Client: A phenylalanine lies on a strand of my target, with lysines and an arginine nearby. The protein is acyl-coenzyme A thioesterase THEM4 from Chloroflexota.

Target: MVAVPRVTLNTDLNEGLCFGCGQNNPIGLKLVFTRDGDSVRTEYTPDKAYQGWPGLLHGGILGCLLDEAMSNVAYNTGNTCLTASIEIRLRQPVRVEETLVVTARVTRHRKKLIETEGKVCLKDGTVIAEATAKQFIAENQAGKPDRVRETRRHV

Starting minibinder: HHNPSIPLERLKEMISIVLDNFTPEAAERFIELLSQVIDEYTLEEQAEILELLNEIDDLVEASNLSDEEKAEIEAAIDSMNDVVARV

Predicted complex (target, then binder):
Amino acid sequence: MVAVPRVTLNTDLNEGLCFGCGQNNPIGLKLVFTRDGDSVRTEYTPDKAYQGWPGLLHGGILGCLLDEAMSNVAYNTGNTCLTASIEIRLRQPVRVEETLVVTARVTRHRKKLIETEGKVCLKDGTVIAEATAKQFIAENQAGKPDRVRETRRHV
Amino acid sequence: HHNPSIPLERLKEMISIVLDNFTPEAAERFIELLSQVIDEYTLEEQAEILELLNEIDDLVEASNLSDEEKAEIEAAIDSMNDVVARV
Repeated sequence: MVAVPRVTLNTDLNEGLCFGCGQNNPIGLKLVFTRDGDSVRTEYTPDKAYQGWPGLLHGGILGCLLDEAMSNVAYNTGNTCLTASIEIRLRQPVRVEETLVVTARVTRHRKKLIETEGKVCLKDGTVIAEATAKQFIAENQAGKPDRVRETRRHV
Repeated sequence: HHNPSIPLERLKEMISIVLDNFTPEAAERFIELLSQVIDEYTLEEQAEILELLNEIDDLVEASNLSDEEKAEIEAAIDSMNDVVARV
């Protein structure tokens, strides 16, 4: 029985192709966050191409907005993180082409564990969706030679 | 559906026992075991291990142990955190 191998993180190889914030991803959301202390914020207006039911933004895109915002704010602690869990609540449907305000903040940072929360709102403050995440700090660093990952075959 | 060789709850119990009955030698042997098995756990299970380590660290900080004893145990906790967070 082979154990599930850990993924080696090399953040230098992103090449701007992240679906959430990658500026070189032709189908990406191209989010750009601004930082305010322990929080981040962006605005996003979904293209019609991202609808689920006609005219309504796909709930998966709301999930991606939240995941990206929470990952972004966790990264601002100076750490590369892996998301261990995400809990998302979809409060209301929203139409494509509606401008959304996406925010996230760190709620707890203790040693290797970071906890975050995120929200998607309309400009008037109406809450569309919200989430929490648990993330932990990964030790892989940009620019270093890839570590040889030892694969355990008997586990 | 994936079953680690040591069930998560038993591993957490072992962590608690090693840190409650602390010696540097027992902790070192456990840290080696942890490094051998940690890849069998999901990311969510690894986060549970980190949560336990944080809880124990709080208990150690609040305890009547000497500063030297606290430092030894916290060093072991930090090593366990490093093993779990290793990618």

Consultant: That is the target's Phe136. All structures and binding changes here are computed, not measured. Each round mutates the template, meaning the best binder so far.

Client: What happens with Asp39 to His, Glu40 to Trp and Leu50 to Phe?

Consultant: Predicted affinity rises sharply, and this becomes the template. In helix 3, Phe50 keeps leucine's contacts with target Lys112 and Phe136 and adds Leu113, plausibly covering more nonpolar surface. In helix 2, Trp40 settles against target Ala3, while His39 gives up a salt bridge to Arg6. No single mutation can claim the gain.

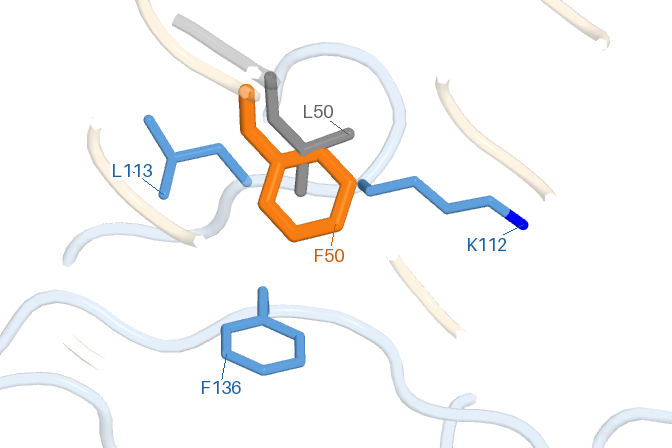
Leu50 to Phe beside Lys112, Leu113 and Phe136, with old side chain gray, new orange and target residues blue. In every panel, a dashed line is a polar contact in that particular model; the text follows the consensus of the predictions, so the two can differ.

Client: And Asn81 to Asp, in helix 4?

Consultant: It comes out far behind in the prediction, with no reliable pose. Asn81 rests against target Lys112, so an acid might seem suitable. Perhaps it crowds the binder's own Asp78 and Asp82 with negative charge.

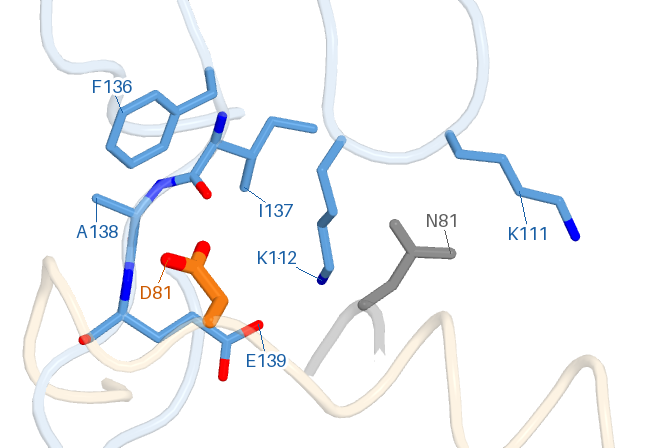
Asn81 to Asp, overlaid on the template's pose, near target Lys112 and Phe136.

Client: Glu44 to Trp, Asn54 to Trp and Val87 to Lys?

Consultant: Predicted binding is greatly reduced, and the placement is uncertain. In the template, Asn54 hydrogen-bonds to target Arg110's backbone, Val87 touches target Leu82, and Glu44 hardly reaches the target. Added bulk or charge could disturb that fit.

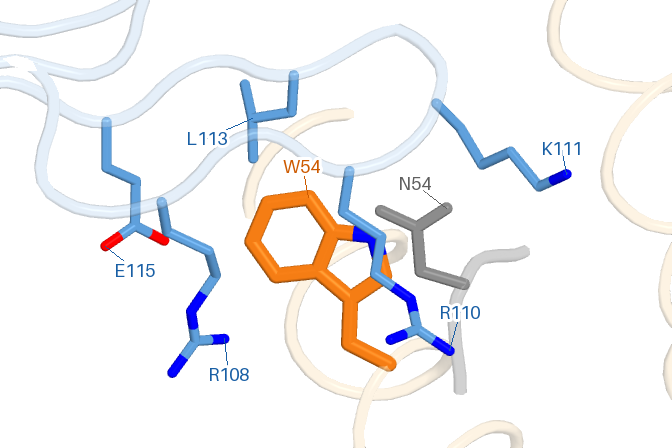
Asn54 to Trp near target Arg110 and Lys111.

Client: What about Gln46 to Lys?

Consultant: This is predicted to strengthen binding, so it joins the template. Both side chains lie against target Phe136. Elsewhere, Trp40 gains target Val4 and Val87 loses Leu82. Lysine can pair favorably with an aromatic ring, but the contacts don't establish the cause.

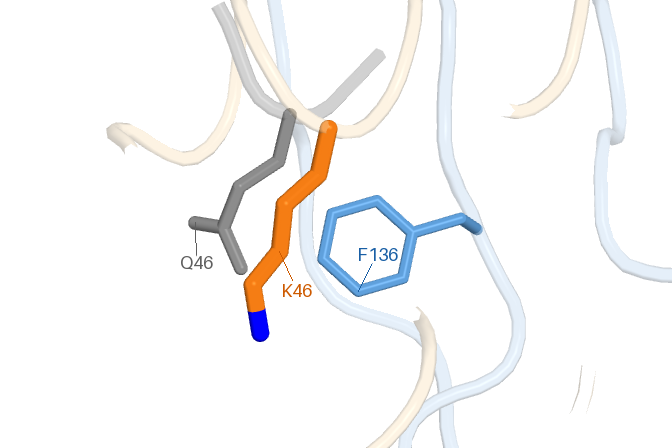
Gln46 to Lys beside target Phe136.

Client: Glu51 to Asp, Glu61 to Leu and Ala85 to Glu?

Consultant: Predicted affinity falls steeply. Asp51 keeps the salt bridge to target Lys134 and Glu85 adds one to Lys112, but Leu61 loses the bridge to Arg110. The binder shifts, and Val87 loses target Leu9 and its backbone bond to Glu139, which may outweigh the new pairing.

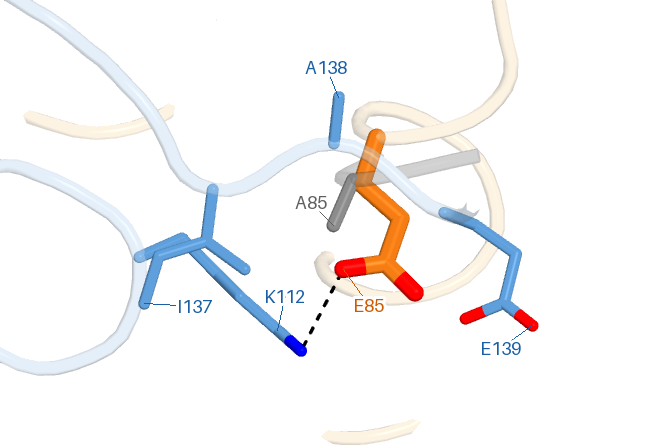
Ala85 to Glu near target Lys112 and Glu139.

Client: Leu43 to Met, Phe50 to Met and Asp78 to Thr?

Consultant: That is expected to be a much weaker binder. Both methionines preserve the old contacts, and Met43 even adds target Leu82. Thr78, however, forfeits the salt bridge to Lys111. Losing that charge or the ring at 50 could be responsible.

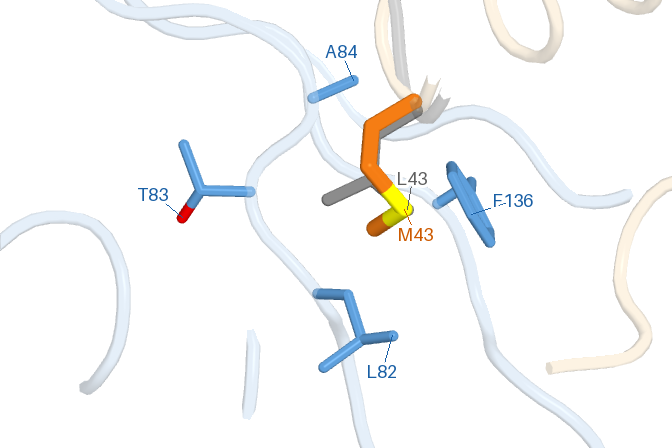
Leu43 to Met among target Leu82, Ala84 and Phe136.

Client: Leu43 to Ser by itself?

Consultant: Predicted binding drops heavily, without a trustworthy pose. Leu43, in helix 3, nestles against target Ala84 and Phe136. A small polar serine probably leaves that greasy patch uncovered.

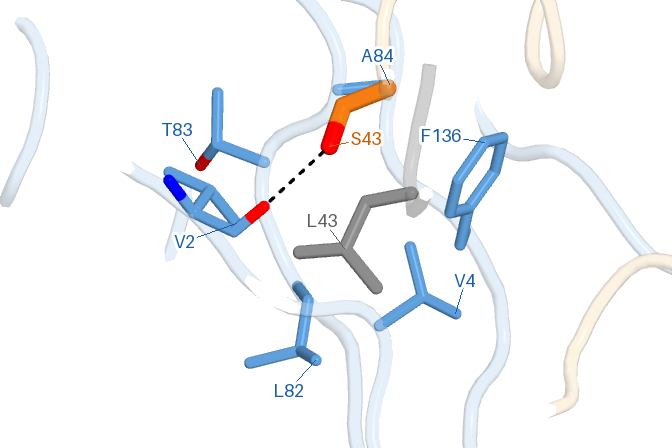
Leu43 to Ser near target Ala84 and Phe136.

Client: Trp40 to Tyr, Ala85 to Thr and Arg86 to Glu?

Consultant: Predicted binding is improved, and all three enter the template. Tyr40 stays on target Val4. Thr85 retains Lys112 and the backbone bond to Glu139 while reaching Ile137 and Ala138. In the tail, Glu86 rests on target Gln141, which arginine only brushed. A snugger fit there may help, though the contributions can't be separated.

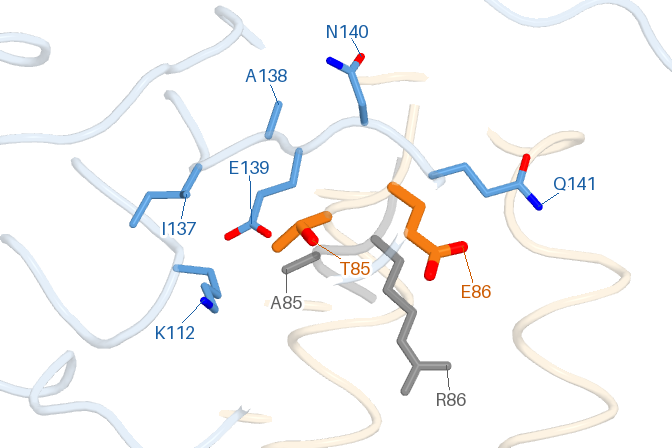
Ala85 to Thr and Arg86 to Glu along target Ile137 through Gln141.

Client: Lys46 to Trp, Glu51 to Ala and Asn81 to Leu?

Consultant: The set is predicted to weaken binding severely, leaving no dependable pose. Alanine cannot make Glu51's salt bridge to target Lys134, and the other two alter contacts with Phe136 and Lys112. Any could matter.

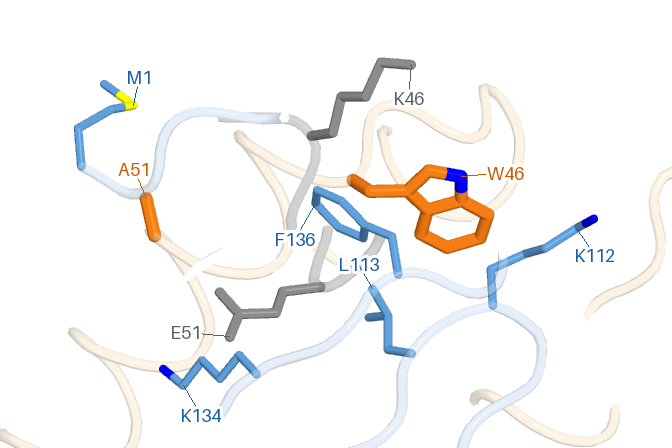
Lys46 to Trp and Glu51 to Ala near target Lys134 and Phe136.

Client: Phe50 to His, Glu74 to Asp and Thr85 to Val?

Consultant: This variant lands far behind in the prediction, its position unresolved. Glu74 has no lasting target contact, so suspicion falls on a more polar ring beside target Phe136, or on losing threonine's hydroxyl near Ile137 and Ala138.

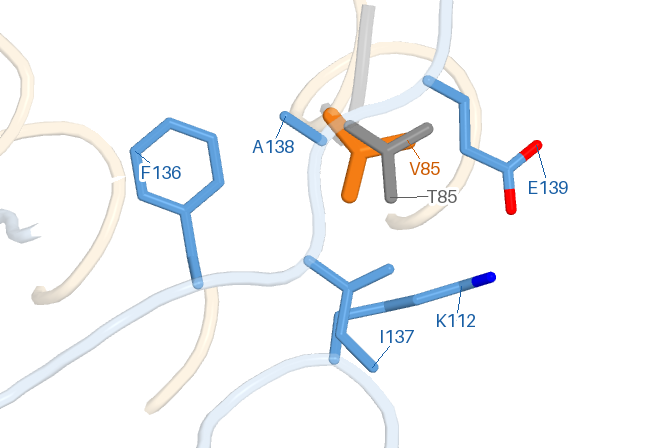
Thr85 to Val near target Ile137, Ala138 and Glu139.

Client: Asp58 to Glu, Glu61 to Asp and Glu86 to Asp?

Consultant: Predicted affinity falls, although every charge is conserved. Glu58 still pairs with target Arg110, but Asp61 no longer reaches it and Asp57 loses its bridge there. Asp86 gains a bridge to target Arg6 and a hydrogen bond to Gln141's backbone, apparently without compensating.

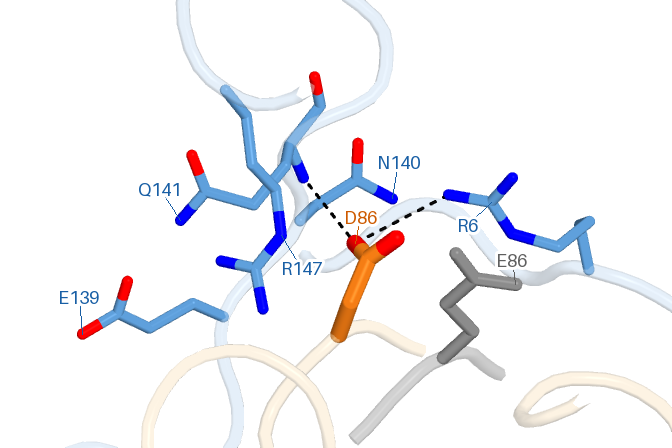
Glu86 to Asp near target Arg6 and Gln141.

Client: Tyr40 to Arg, Phe50 to Leu and Asp58 to Gly?

Consultant: A far weaker binder is expected. Arg40 leaves target Val4, and Gly58 loses the Arg110 salt bridge and may loosen helix 3. Leu50 keeps Lys112 and Phe136, so the missing ring's role is unclear.

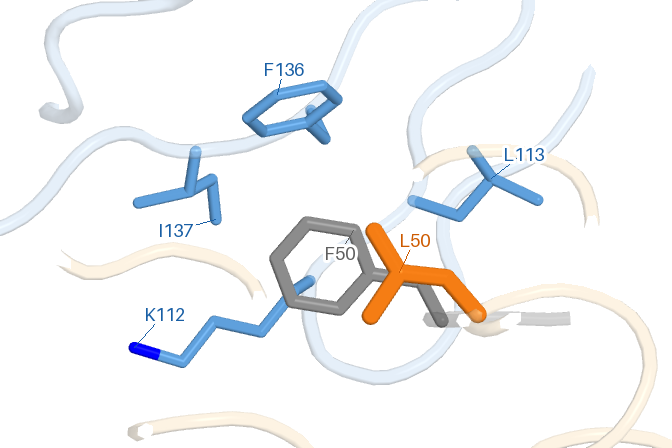
Phe50 to Leu beside target Lys112 and Phe136.

Client: Leu43 to Gly?

Consultant: Predicted binding is sharply reduced, with no convincing pose. Glycine offers target Ala84 and Phe136 no side chain. As with serine, this suggests the position needs hydrophobic bulk.

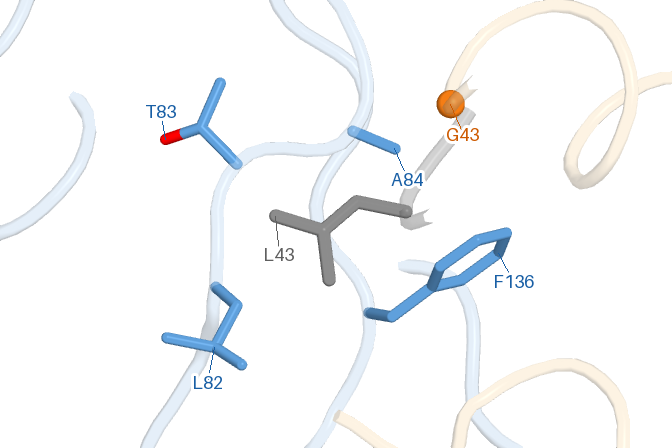
Leu43 to Gly near target Ala84 and Phe136.

Client: Lys46 to Arg, Phe50 to Val and Glu86 to Tyr?

Consultant: Together they are predicted to weaken binding greatly. Arg46 stays on target Phe136, and Tyr86 trades Gln141 for Glu139. The shorter Val50 touches Lys112 but misses Phe136, a plausible cost.

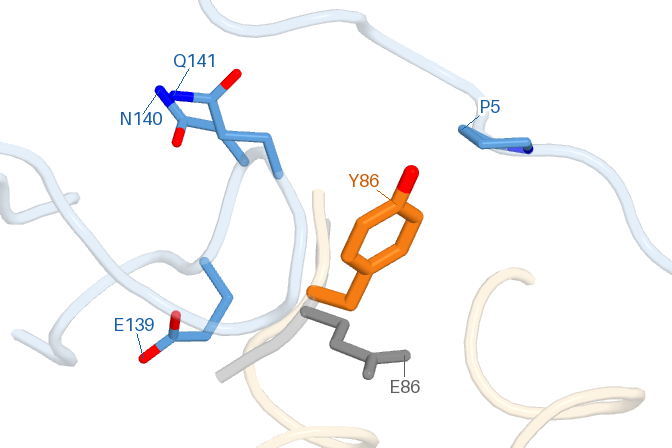
Glu86 to Tyr near target Glu139 and Gln141.

Client: Phe50 to Val, Asn54 to Trp and Glu86 to Arg?

Consultant: Predicted affinity plunges, and no pose is secure. Phe50's contact with target Phe136, Asn54's bond to Arg110 and Glu86's contact with Gln141 are all at stake, so blame can't be assigned.

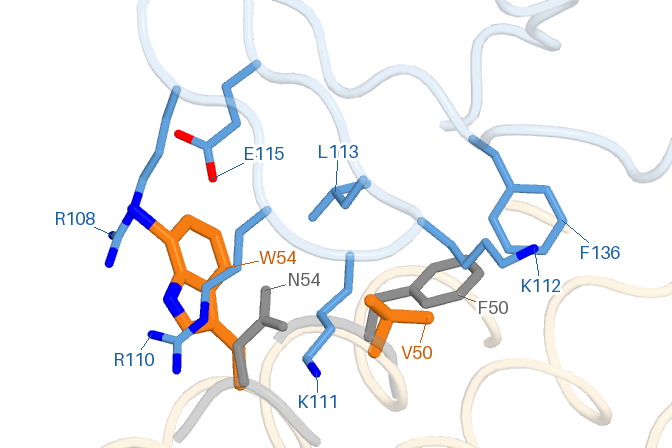
Asn54 to Trp and Phe50 to Val near target Arg110 and Phe136.

Client: Which design is best overall?

Consultant: The template carrying His39, Tyr40, Lys46, Phe50, Thr85 and Glu86. It comes out far ahead of the start in the prediction, with a confidently modelled interface in which His39 hydrogen-bonds to target Arg6.

Final sequence: HHNPSIPLERLKEMISIVLDNFTPEAAERFIELLSQVIHYYTLEEKAEIFELLNEIDDLVEASNLSDEEKAEIEAAIDSMNDVVTEV

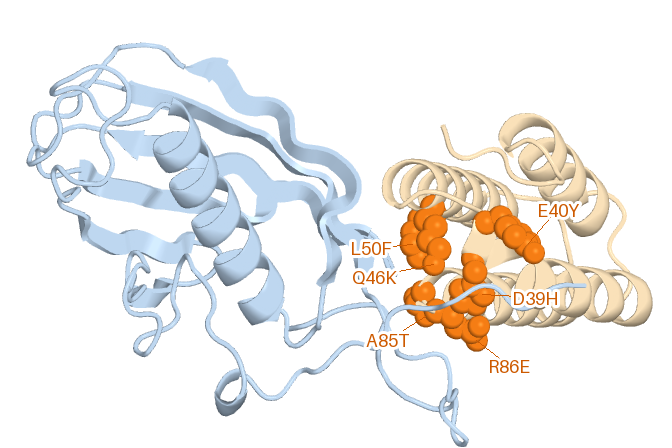
The final complex, target pale blue and binder pale orange, with changed side chains as orange spheres.

Client: So what does this target want?

Consultant: The predictions favor surrounding target Phe136 with hydrophobic Leu43, Lys46 and an aromatic Phe50. Around them, they favor acids on the target's basic rim: Glu51 for Lys134, Asp57 and Asp58 for Arg110, Asp78 for Lys111 and Asp82 for Lys112. Neutral Asn54 and Asn81 sit among these, an aromatic at 40 meets target Val4, and Thr85 through Val87 follow the target's Ile137 to Gln141.

The clearest things to avoid are serine or glycine at 43 and aspartate at 81. Replacing Phe50, putting tryptophan at 54 and removing rim acids also look unfavorable, though those mutations only appear in combinations.